Interviewer: What surface does this antibody Fv cover on its target, a DivIVA domain-containing protein?

Designer: It lies across strands, adjoining loops and part of a helix, where hydrophobic side chains sit among positively charged ones.

Interviewer: The target sequence is: MDESRRTPDGDIFTPPVVVRPPTRGARPYRRVEIYGRLVGKAYTAEDVAEFIRRAGVDDPDLDDPDLVGWRGGDATVWTAE

The starting Fv is: VH: QVQLVQSGAEVKKPGASVKVSCKGSGYTFTDYFMHWVRQAPGQRLEWIGEIDPEDGETKYNQKFKGRVTLTVDISASTAYMELSSLRSEDTAVYYCARGGGPEKLESLIYIWGQGTLVTVSS VL: DVVMTQSPLSLPVTPGEPASISCRSSQSDPYGLLNFLFNWYLQKPGQSPQLLIYGASNRASGVPDRFSGSGSGTDFTLKISRVEAEDVGVYYCMQDIGNSATFGQGTKVEIK

How should I read the comparisons?

Designer: All structures and binding outcomes here come from computation, not experiment. H: and L: mark the binder's heavy and light chains, and target residues have no prefix. Numbering runs sequentially along each chain.

Interviewer: The first trial is H:L105P, in CDR-H3, where the leucine rests against F51. What happens?

Designer: Computed binding goes up, making this the current lead. The proline gives up F51 and only grazes V39, so its contacts hardly explain the gain. Its ring may hold the loop in a favorable shape.

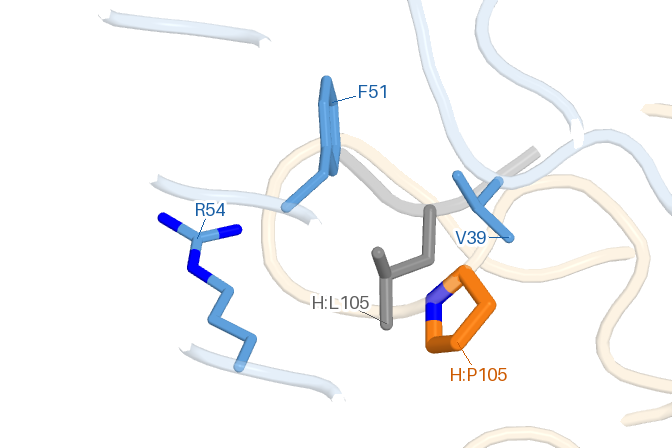
H:L105P is shown with the old side chain gray, the new one orange, and target residues V39, F51 and R54 blue. Here and below, any dashes link polar atoms that lie close in one sampled model; the text goes by what most predictions agree on, which may be fewer bonds.

Interviewer: In CDR-L1, H:P105's partner chain has a leucine lying against Y35. How does changing it, with L:L34G, fare?

Designer: It underperforms in silico, so the leucine stays. Glycine scarcely reaches Y35, and the likely cost is lost hydrophobic cover for that ring, perhaps with a looser loop.

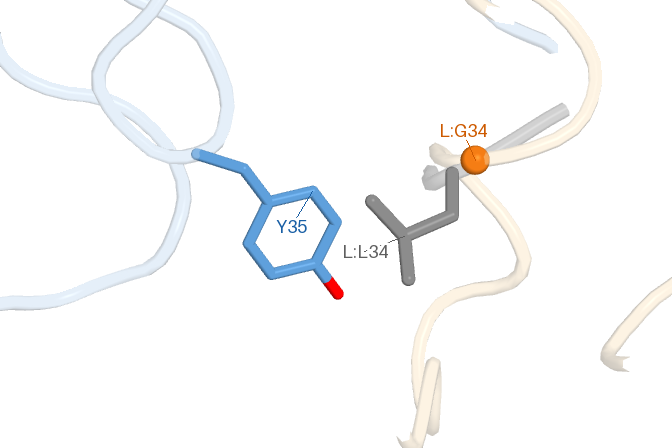
L:L34G is shown beside target Y35.

Interviewer: In the same loop, L:F36 nestles among I34, V39, R54 and A55. What does L:F36Y do?

Designer: It outperforms the current lead in silico and is carried forward. Tyrosine has the same neighbors, so the contacts leave the gain unexplained. Possibly its hydroxyl suits the polar edge of this hydrophobic patch.

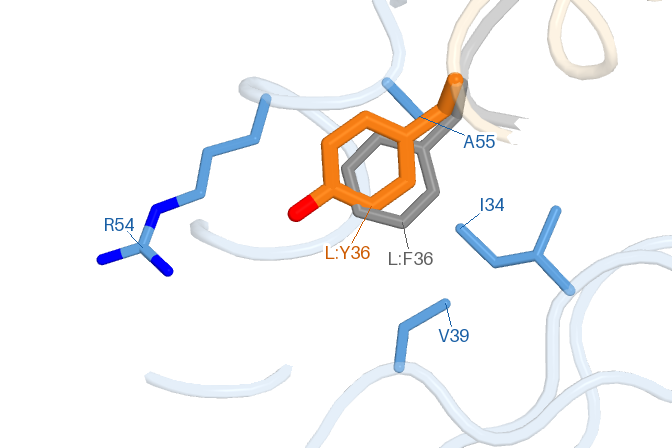
L:F36Y is shown among target I34, V39, R54 and A55.

Interviewer: Next come L:D96W and L:I97H together, in CDR-L3. The aspartate forms a salt bridge with R37, and the isoleucine leans on Y35.

Designer: Computed binding goes down sharply, and neither change is kept. The binder cannot be placed reliably, so its new contacts are unknown. Tryptophan may crowd R37, but this trial cannot separate the two changes.

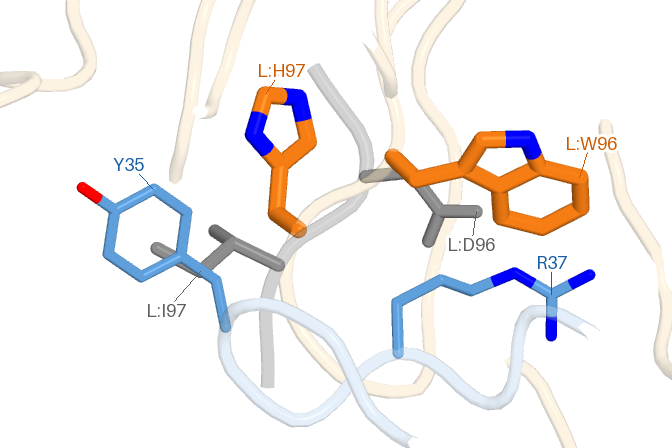
L:D96W and L:I97H are shown with target Y35 and R37.

Interviewer: What about H:K104F, at a CDR-H3 lysine that only brushes V39?

Designer: Computed binding is about level, and the lysine remains. Phenylalanine is just as peripheral, which suggests this side chain contributes little to the interface.

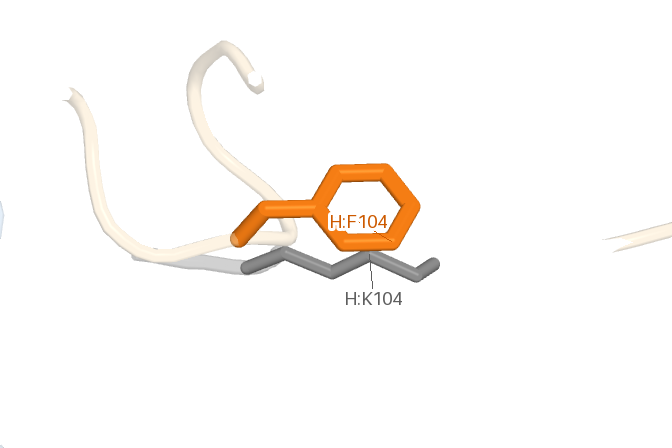
H:K104F is shown with no target residue near enough to draw.

Interviewer: L:I97V shortens the isoleucine that leans on Y35. How does it compare?

Designer: It roughly ties the current lead in silico and is not adopted. Valine makes only glancing contact with Y35 and R37, so the isoleucine's extra reach appears dispensable.

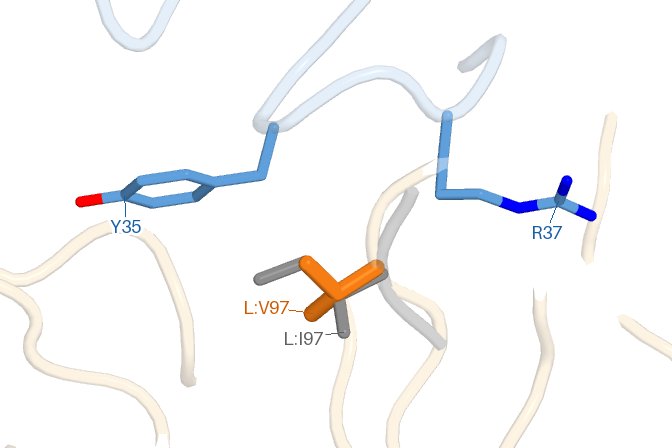
L:I97V is shown near target Y35 and R37.

Interviewer: Now H:P105A is paired with L:Y31L. In the current lead, the proline sits against V39 and the CDR-L1 tyrosine against P16.

Designer: The pair underperforms by a wide margin in silico and is dropped. Leucine still meets P16, but alanine hardly reaches V39, and neighboring H:E106 loses its packing against R31 and V39. A more flexible CDR-H3 could be responsible, though losing the light-chain aromatic ring may matter too.

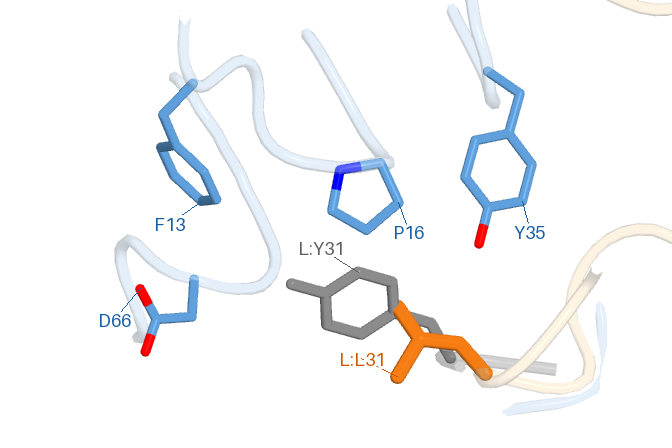
L:Y31L is shown with target F13, P16, Y35 and D66.

Interviewer: H:F33L changes a CDR-H1 ring that contacts R31 and L38. What follows?

Designer: Computed binding goes up substantially, and this becomes the current lead. Leucine keeps L38 and lets go of R31. A smaller hydrophobic group may fit L38 while leaving R31 more room beside its acidic partners, although the contacts alone don't account for so large a gain.

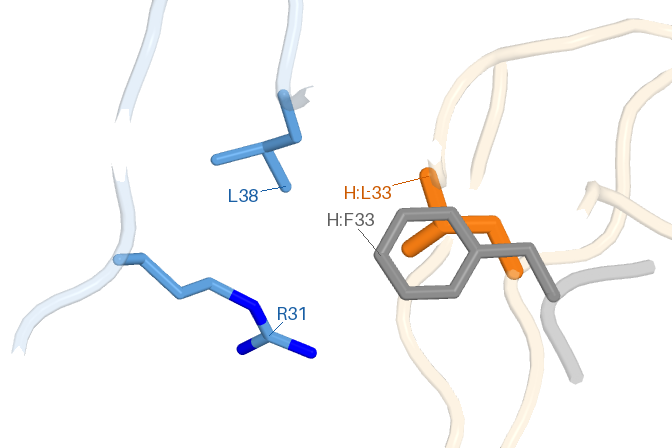
H:F33L is shown with target R31 and L38.

Interviewer: The next trial combines L:G32Y and L:D96S. The CDR-L1 glycine lies at the fringe of A55, while the aspartate packs against R37 and pairs with its charge.

Designer: Together they outperform the current lead in silico, and both are kept. Tyrosine stays marginal to A55, and serine touches R37 without the salt bridge. Elsewhere, L:D29 gains packing and a hydrogen bond with Y35, and H:S107 gains packing against L38. The loops may settle more snugly, but neither change can take the credit alone.

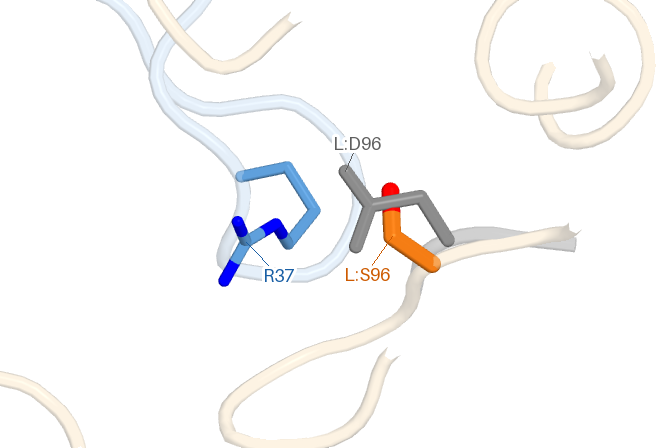
L:D96S is shown beside target R37.

Interviewer: H:S107, in CDR-H3, lies against R37 and L38 and hydrogen-bonds to the L38 backbone. What comes of H:S107R?

Designer: Computed binding goes down steeply, so serine stays. No dependable model of the complex emerges. Arginine is probably too long for such a close approach, and it would bring positive charge next to R37.

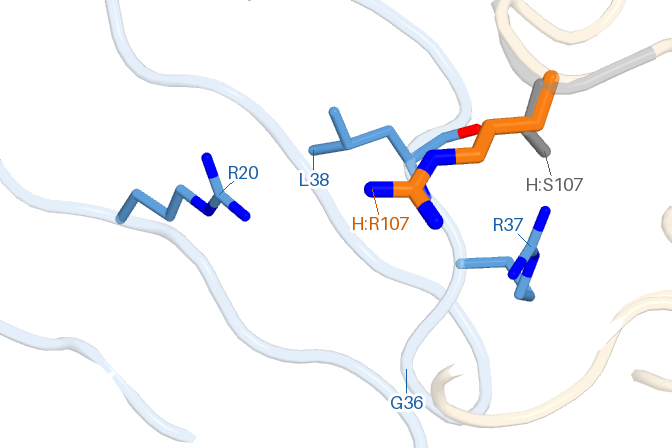
H:S107R is shown with target R20, G36, R37 and L38.

Interviewer: And H:D55N, at a CDR-H2 aspartate with no consistent target contact?

Designer: There is little difference in computed binding, and the current lead stands. Asparagine just skims R31. Even near a basic surface, a negative charge without a partner seems to add little.

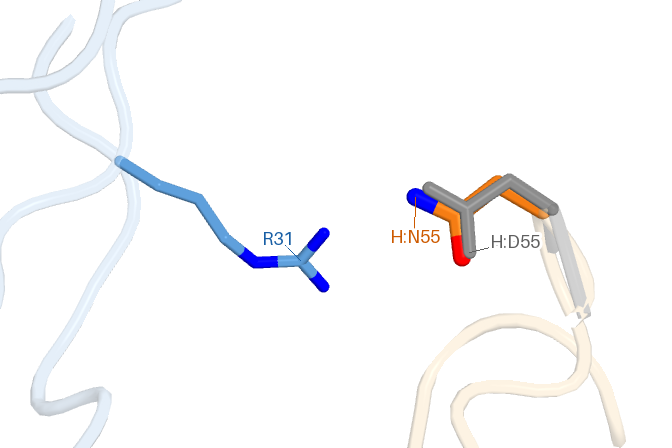
H:D55N is shown near target R31.

Interviewer: H:P102W replaces a CDR-H3 proline whose backbone hydrogen-bonds to R54. Where does that land?

Designer: About even in silico, so it is set aside. Tryptophan keeps that bond and reaches D47 and F51, while H:E106 loses packing against R31. The gains and losses may cancel.

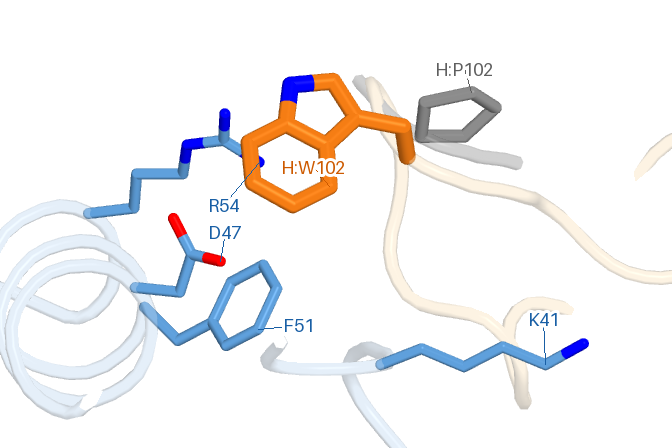
H:P102W is shown with target K41, D47, F51 and R54.

Interviewer: What does the same substitution do at the proline resting on V39, as H:P105W?

Designer: Computed binding goes down, and proline is retained. Tryptophan lies against R54 and makes a backbone hydrogen bond with V39, but H:E106 loses its backbone bond to L38, and H:P102 switches from R54 to K41. The loop apparently rearranges, which fits the idea that H:P105 maintains its shape.

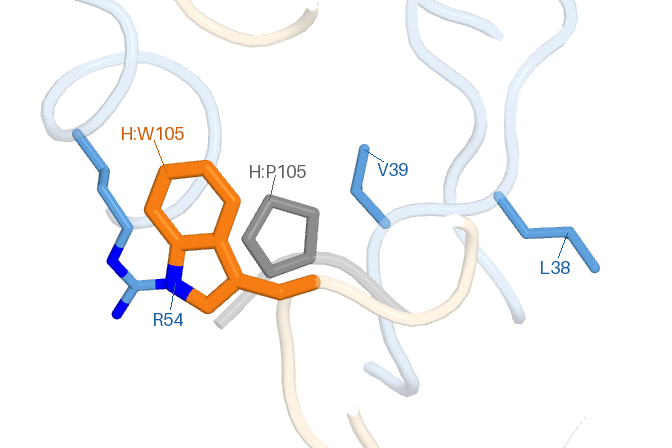
H:P105W is shown with target L38, V39 and R54.

Interviewer: How about H:K104L with L:I97V? The lysine grazes V39, and the isoleucine now only brushes Y35 and R37.

Designer: Computed binding is essentially unchanged, and neither is carried forward. Both replacements keep the same faint contacts, consistent with the tolerance seen for H:K104F and for L:I97V alone.

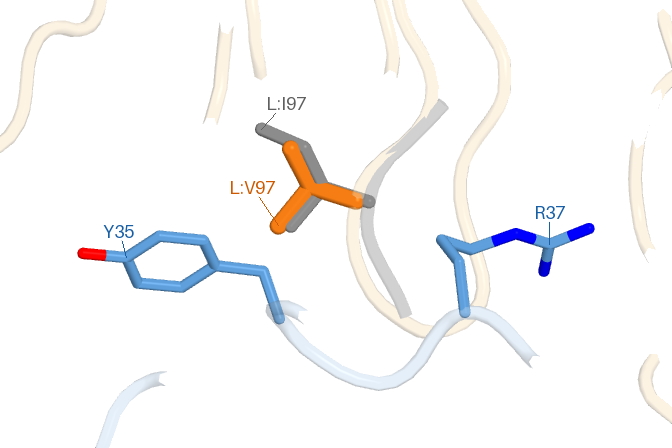
L:I97V is shown alongside target Y35 and R37.

Interviewer: L:G98Q adds a side chain to a CDR-L3 glycine whose backbone hydrogen-bonds to Y35 and R37. What is the result?

Designer: It performs much like the current lead in silico, so glycine stays. Glutamine preserves those bonds, suggesting that the backbone does the work here.

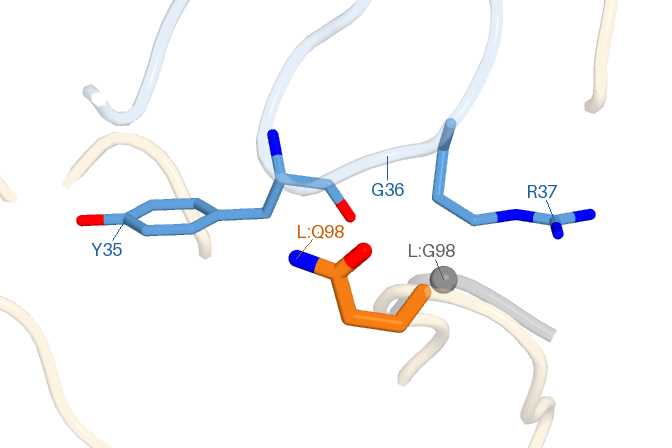
L:G98Q is shown with target Y35, G36 and R37.

Interviewer: Which design comes out best overall?

Designer: The one carrying H:F33L, H:L105P, L:G32Y, L:F36Y and L:D96S. It far outperforms the start in silico, and its interface is predicted with confidence.

Its sequence is: VH: QVQLVQSGAEVKKPGASVKVSCKGSGYTFTDYLMHWVRQAPGQRLEWIGEIDPEDGETKYNQKFKGRVTLTVDISASTAYMELSSLRSEDTAVYYCARGGGPEKPESLIYIWGQGTLVTVSS VL: DVVMTQSPLSLPVTPGEPASISCRSSQSDPYYLLNYLFNWYLQKPGQSPQLLIYGASNRASGVPDRFSGSGSGTDFTLKISRVEAEDVGVYYCMQSIGNSATFGQGTKVEIK

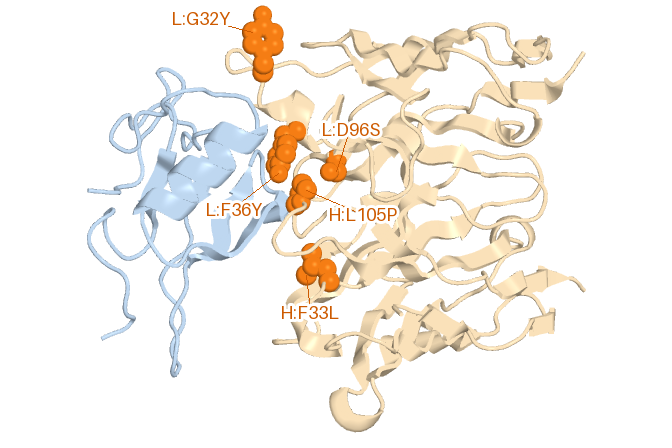
The whole final complex is shown with the target pale blue, the binder pale orange, and side chains that differ from the start as orange spheres.

Interviewer: So what does this target want from a binder?

Designer: The predictions favor a CDR-H3 fitted closely to the strand around L38 and V39, with proline at H:105, a small serine at H:107, and backbone hydrogen bonds from H:E106 and H:S107. They prefer leucine to phenylalanine at H:33, against L38. In CDR-L1, they favor leucine at L:34 over Y35 and tyrosine at L:36 against V39, R54 and A55.

Acidic residues meet the basic surface in the model: H:E50 pairs with R37, H:D52 and H:E106 with R31, H:E54 with K41, and H:E57 with R20, though no trial changes them. The salt bridge at L:96 appears optional, at least when serine there accompanies L:Y32.

The predictions argue against arginine at H:107, tryptophan at H:105 and glycine at L:34, and against pairing L:D96W with L:I97H or H:P105A with L:Y31L. Extra bulk at H:102, H:104 or L:98 brings no computed benefit. On this surface, they favor preserving loop shape and close fit over simply adding larger side chains.